Nanobody substitutions against a Smittium SAM domain-containing protein

The target is a SAM domain-containing protein from Smittium: MTSENQIVKQTPQNELSSQPSIQQSYSKDPKSWTVDEVCAWVSSFPYLADLVPIFKSHSLDGHVLINYISNAVLREELGILAFGKRVRFLEALEALKWSIEMSSRCKSHPFLPTTPSSSHITN

The starting nanobody, numbered sequentially rather than by an antibody scheme: QVQLVESGGGLVQAGGSLRLSCAASGIDPSLSIVAWYRQDPGKQRALVARIDVAGRTDYDDSVKGRFTISRDNAKNTVHLQMNSLKPEDTAVYYCNAQVYKRPPEYWGQGTQVTVSS

Here is the predicted structure of the unmutated complex.
């Protein structure tokens, strides 16, 4: 059920009054994603979208995604036999994990103004 | 060859809207942390909005509720929808990408946004 009302079940109160952080929580921590949220993320990669039925049938939620997926698991538990498909998925998963790490490690002040032009030197 | 090309800037009256686009080639923006920065006249670049690989977004407080960053993976583009523009939003806007396993970040050339009173 893709309903935009999944997050807002405000009963009585007049309006939830625009909690300013709502926009910031569109995507919650991937470790806490439901199966549907994992599948939505996978669907955003056109070349991986055909994995969605497999992930749904195996109840692959964010906890499983982040903590228990490996090449062996993809092949042996999920039956994804095409090596290239497993590689592409693992690339996306590793990028996701890196993105989470970047967020938490540099999180003191993620929007602190800096001098971007001087910071792009690394080799 | 990685290239980020911004478009969609221009002159608009206060209260108006603009939609900036960042077209990426040589990288996959869906596997990247992509951000918009802006440089006010006489100041250093400041982060405006960011979207990560999970699709999580963050915004500078001055633009929350008015600006929306989004990604179109099929077109390899990232957008900044800018509503309710103010003269204080006048700046050059730059697209930036940090790419997994490619240590230097990448920058576009910038696109001018001018908001007239």
């Amino acid at each position: 059920m893709t309903s935009e009302n999944q997050i807002v079940k405000q009963t009585p109160q007049n309006e939830l009054s625009s909690q300013p952080s709502i926009q910031q929580s569109y995507s919650k921590d991937p470790k806490s994603w439901t199966v549907d949220e994992v599948c939505a993320w996978v669907s955003s990669f056109p070349y991986l979208a055909d994995l969605v039925p497999i992930f749904k049938s195996h109840s692959l939620d964010g906890h499983v995604l982040i903590n228990y997926i490996s090449n062996a698991v993809l092949r042996e538990e999920l039956g994804i036999l095409a090596f290239g498909k497993r590689v592409r998925f693992l690339e996306a998963l590793e990028a996701l994990k890196w993105s989470i790490e970047m967020s938490s490690r540099c999180k003191s002040h993620p929007f602190l103004p800096t001098t971007p032009s001087s910071s792009h030197i690394t080799n | 060859q990685v290239q980020l090309v911004e478009s969609g800037g221009g002159l608009v009256q206060a209260g108006g809207s603009l939609r900036l686009s960042c077209a990426a080639s040589g990288i996959d923006p869906s596997l990247s942390i992509v951000a918009w920065y802006r440089q006010d006249p006489g100041k250093q670049r400041a982060l405006v909005a960011r979207i990560d690989v999970a699709g999580r977004t963050d915004y500078d407080d001055s633009v929350k509720g008015r600006f929306t960053i989004s990604r179109d993976n099929a077109k390899n583009t990232v957008h900044l929808q800018m509503n309710s523009l103010k003269p204080e939003d006048t700046a050059v806007y730059y697209c930036n990408a940090q790419v997994y396993k490619r240590p230097p970040e990448y920058w576009g050339q910038g696109t001018q946004v001018t908001v007239s009173s």

All structures and binding effects described here are computed predictions; none comes from a laboratory measurement.

1. S32A, V53I, G55I and P103D together are predicted to weaken binding relative to the starting design, which remains the parent. In CDR2, I53 keeps valine's backbone hydrogen bonds to target W41 and S99 and adds contact with target W98. The other new residues make no lasting contact, and binder L31 leaves target A95 as the pose shifts. The contacts offer no clear cause.

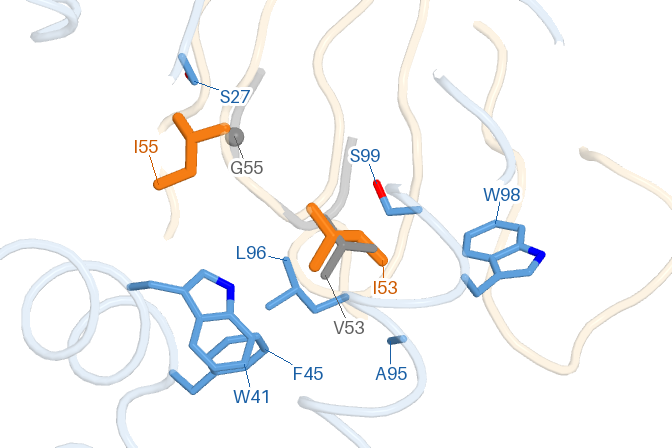
V53I and G55I near target W41, W98 and S99, with old side chains gray, new ones orange and target residues blue. The close-ups each come from a single predicted structure, whose polar contacts are dashed; a bond that most other predictions lack is treated as absent in the text.

2. With A54W and P104T, the nanobody is predicted to bind much more weakly. Binder A54 rests against target W33, whereas tryptophan also reaches target K28, P30, L96 and I100. Binder position 104 stays off the interface. The extra contacts come with a shifted pose, suggesting that the large ring fits only by displacing CDR2.

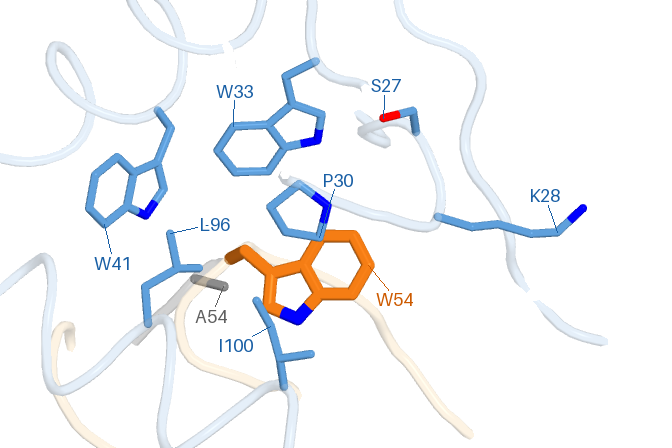
A54W among target K28, P30, W33, L96 and I100.

3. R56D and Y100N make binding far less likely, by the model. In the parent, R56 touches target S27, and the Y100 ring in CDR3 lies across target E94, A95 and W98. The variant cannot be placed reliably, so the charge reversal and the lost ring cannot be judged separately.

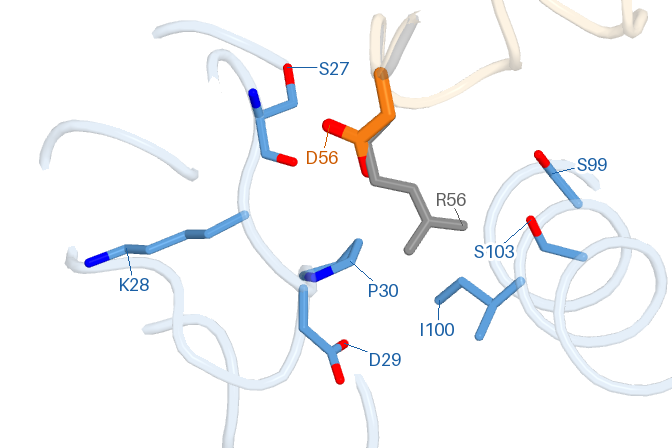
R56D, overlaid on the parent's pose, near target S27, K28 and D29.

4. A54G, G55L, R56I and Q98E are predicted to strengthen binding, and this variant becomes the parent. G54 only grazes the target around W33, while L55 gains contact with target W41. I56 lies against target K28 and P30, where arginine met S27, and E98 stays on target W98. Binder D52 also gains a hydrogen bond to target S99. Glycine may let CDR2 settle so that its hydrophobic neighbors reach the surface, though no substitution is tested alone.

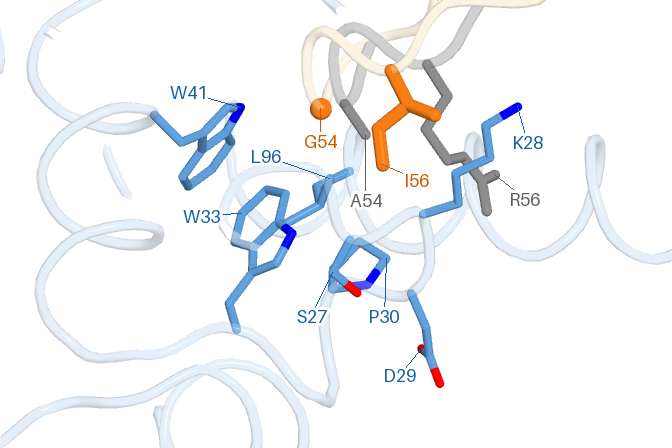
R56I and A54G beside target K28, P30, W33 and W41.

5. I33F, G54P, L55I and Y106W leave the nanobody far less likely to bind, by the model. No dependable pose emerges. The parent's I33 sits against target W98, S99 and M102, L55 meets target W41, and Y106 has no stable partner. Phenylalanine could crowd the target helix, or proline could forbid a backbone shape that G54 allows.

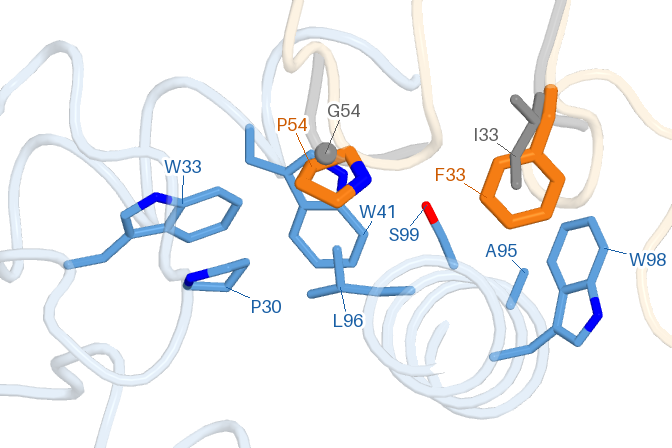
I33F and G54P, overlaid on the parent's pose, near target W33, W98 and S99.

6. S30F, I51T, D52N and I56S are expected to reduce affinity sharply. F30 extends from target F45 to P46 and Y47, but binder L31 loses F45. N52 lacks aspartate's hydrogen bond to target S99, and S56 only brushes target Y26 and K28. Binder position 51 makes no contact either way. The added aromatic packing apparently cannot offset a loosened CDR2.

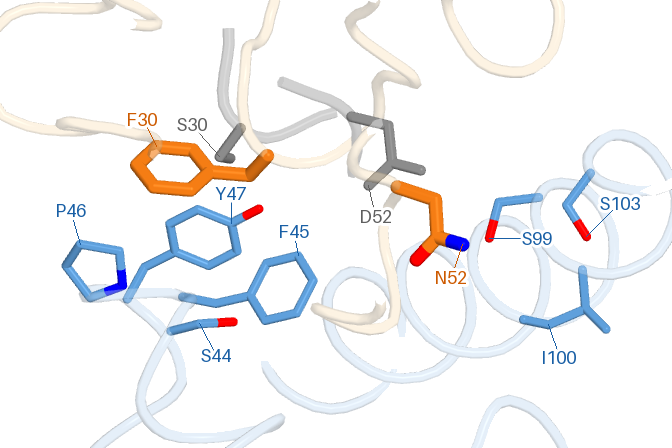
S30F and D52N with target F45, P46, Y47 and S99.

7. V53I with G54V is predicted to weaken binding greatly. V54 presses against target W33, W41 and L96, but I53 lacks the backbone hydrogen bonds to target W41 and S99, and binder L31 leaves target F45, A92 and A95. Isoleucine kept those bonds in step 1, so the branched side chain at 54 is the likelier problem.

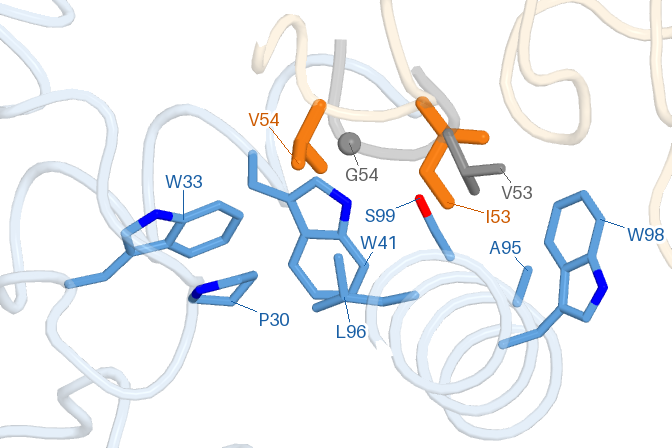
V53I and G54V near target W33, W41, L96 and S99.

8. With P29V and S30G in CDR1, the nanobody is predicted to bind more tightly, and both are carried forward. Position 29 has no steady contact before or after, and G30 merely skims target F45, which serine lay against. These contacts do not explain the gain; replacing proline and adding glycine may let the loop adopt a more suitable shape.

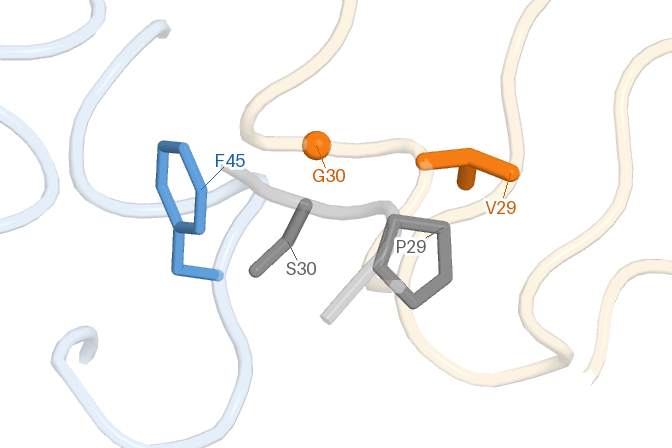
S30G and P29V beside target F45.

9. V34I, E98A, P104G and E105D leave predicted binding about the same, so the parent is kept. Binder A98 still meets target W98, suggesting that glutamate's charge is dispensable. D105 exchanges faint contacts around target P116 for one with I121, and binder positions 34 and 104 remain unengaged. The parent's hydrogen bond from R50 to target S103 disappears without evident net cost.

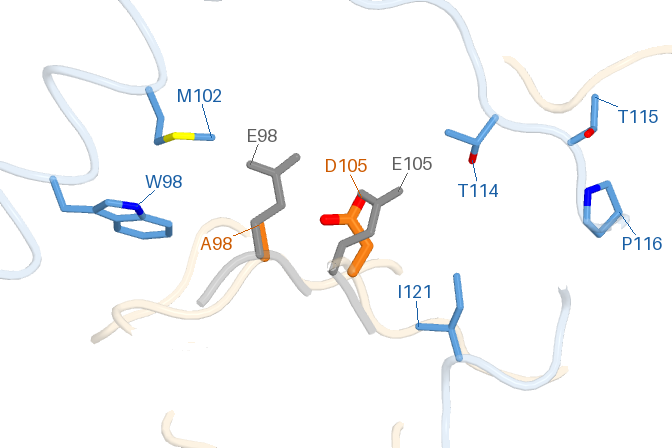
E105D and E98A near target W98, P116 and I121.

10. D52V and Y106R are expected to reduce affinity greatly. Valine's side chain cannot accept the hydrogen bond from target S99, and R106 gives up the contact tyrosine now makes with target H120. Binder R50 also loses target S103, and binder V53 loses target W98. As in step 6, removing the aspartate is a plausible cause.

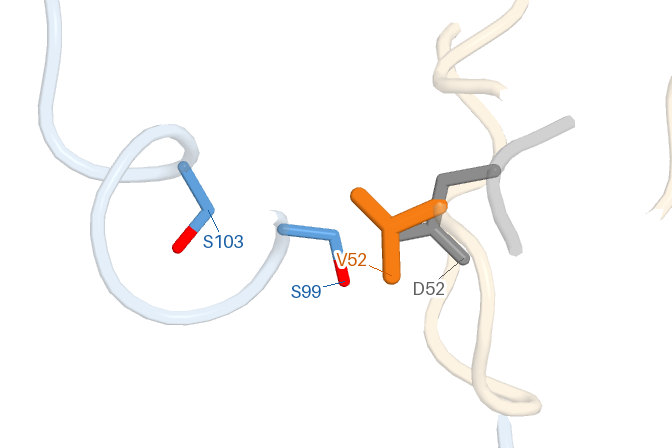
D52V facing target S99 and S103.

11. The variant with D52R, L55I, E98Q and Y106F is predicted to bind far more weakly. R52 reaches target S103 but forfeits the S99 bond, while I55 loses leucine's packing against target Y26 and W41. Binder V53 also loses its backbone bond to W41. Q98 stays on target W98, and F106 leaves target H120. The damage appears concentrated in CDR2.

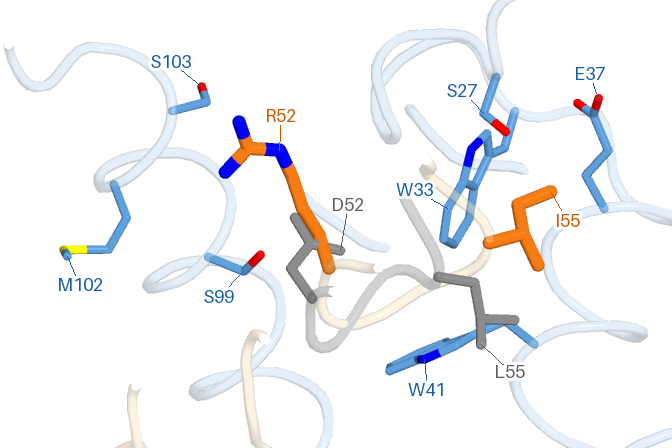
L55I and D52R with target W33, W41, S99 and S103.

12. Y100N and Y106F are expected to leave affinity essentially unchanged, and the parent stays. N100 keeps target W98 but loses E94 and A95, and F106 again leaves target H120. A new salt bridge between binder K101 and target E94 may compensate. This casts suspicion on R56D in step 3, although that parent was different.

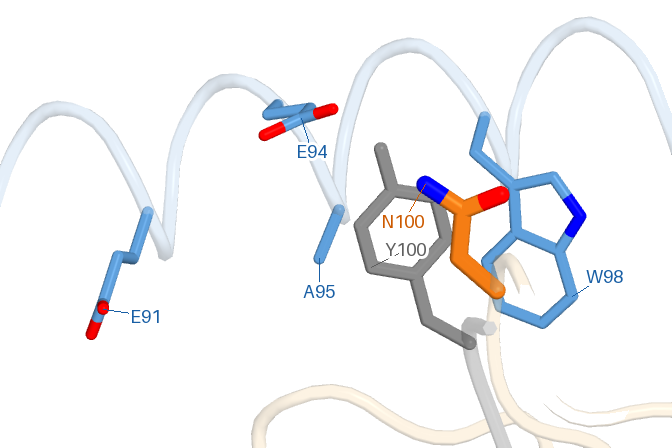
Y100N beside target E94, A95 and W98.

13. D52L, L55K, I56P and Y100P are predicted to weaken binding. L52 loses the bond to target S99, and the charged K55 abandons target Y26 and W41, rings that probably suit leucine better. Both prolines cover less of the target: P56 retains only S27, and P100 only W98. Binder V53 again loses its backbone bond to target W41.

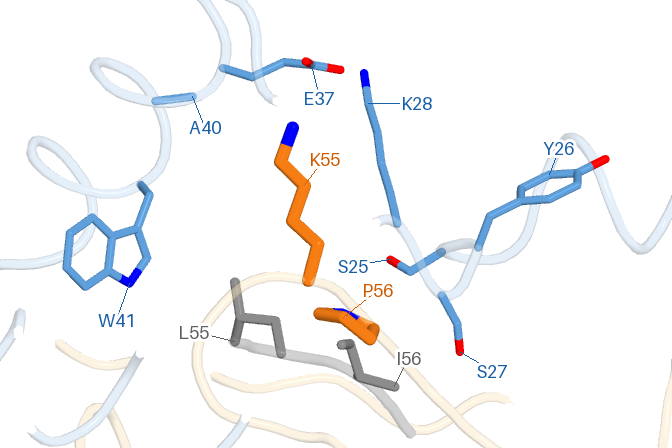
L55K and I56P near target Y26, S27, K28 and W41.

14. G54L and T57L are expected to reduce affinity steeply. L54 lodges against target P30, L96, S99 and I100, while binder position 57 remains out of contact. Binder V53 loses target W98 and binder I56 loses target P30, so bulk at 54 seems to gain contacts at its neighbors' expense.

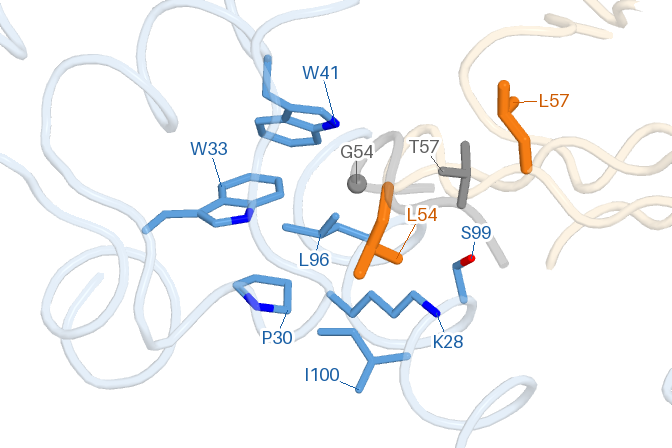
G54L and T57L with target P30, L96, S99 and I100.

15. With G54V, I56R, V99R and E105D, the nanobody is predicted to bind much more weakly. V54 meets target P30, W33 and L96, while R56 keeps target S27 but loses K28 and P30. In CDR3, R99 only grazes target W98, as valine did, and D105 loses glutamate's faint contacts. Crowding at 54 again fits, perhaps compounded by losing isoleucine at 56.

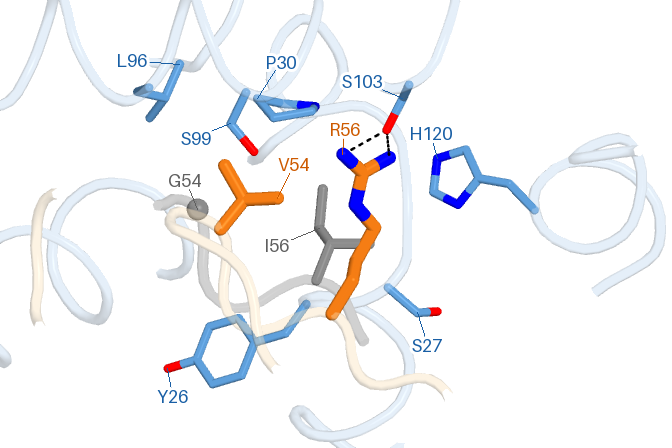
I56R and G54V near target S27, P30 and L96.

16. R50Q, V53I, Y100W and Y106F are predicted to weaken binding, so the parent stands. Q50 loses the hydrogen bond to target S103, and I53 keeps its backbone bond to target W41 but not to S99. W100 adds target E91, F106 leaves target H120, and binder L31 loses target F45. Since the S103 and H120 losses were tolerated in step 12, a poorer fit at 53 is a reasonable suspect.

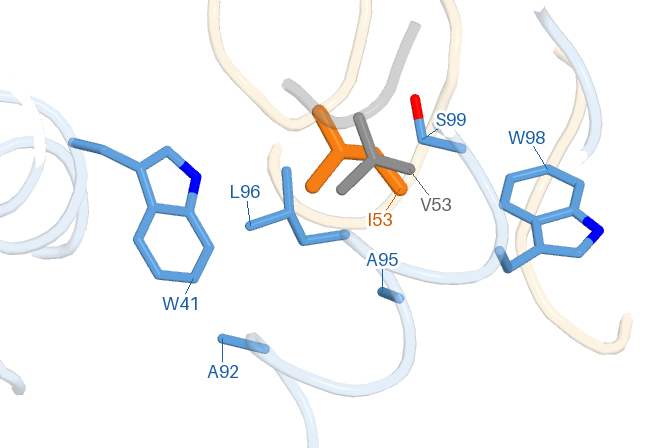
V53I among target W41, A95, L96, W98 and S99.

The best design is the step 8 variant, which carries P29V, S30G, A54G, G55L, R56I and Q98E. Its interface is modelled with confidence, and it is predicted to bind much more tightly than the starting nanobody.

Its sequence: QVQLVESGGGLVQAGGSLRLSCAASGIDVGLSIVAWYRQDPGKQRALVARIDVGLITDYDDSVKGRFTISRDNAKNTVHLQMNSLKPEDTAVYYCNAEVYKRPPEYWGQGTQVTVSS

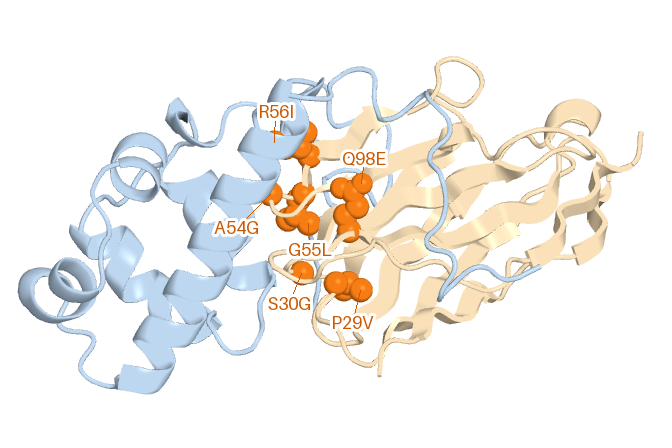
The final complex, with the target pale blue, the nanobody pale orange and side chains that differ from the start as orange spheres.

Against this target, the predictions favor a closely fitted CDR2. That means aspartate at 52 to hydrogen-bond with target S99, and valine at 53 against the target helix, with its backbone bonded to W41 and S99. Glycine is favored at 54, followed by leucine at 55 against target Y26 and W41, and isoleucine at 56 against target S27, K28 and P30. In CDR1, hydrophobic L31 and I33 cover the target around F45 and W98, and V29 with G30 is favored as a pair. CDR3 looks more tolerant, accepting smaller residues at 98 and 100 that still touch target W98.

The predictions disfavor proline or bulk at binder position 54, replacement of D52, isoleucine at 53 or 55, and polar residues in place of L55 or I56. These preferences are inferred from combined substitutions, but they repeatedly suggest that extra contacts are a poor trade when they disturb CDR2's hydrogen bonds and packing.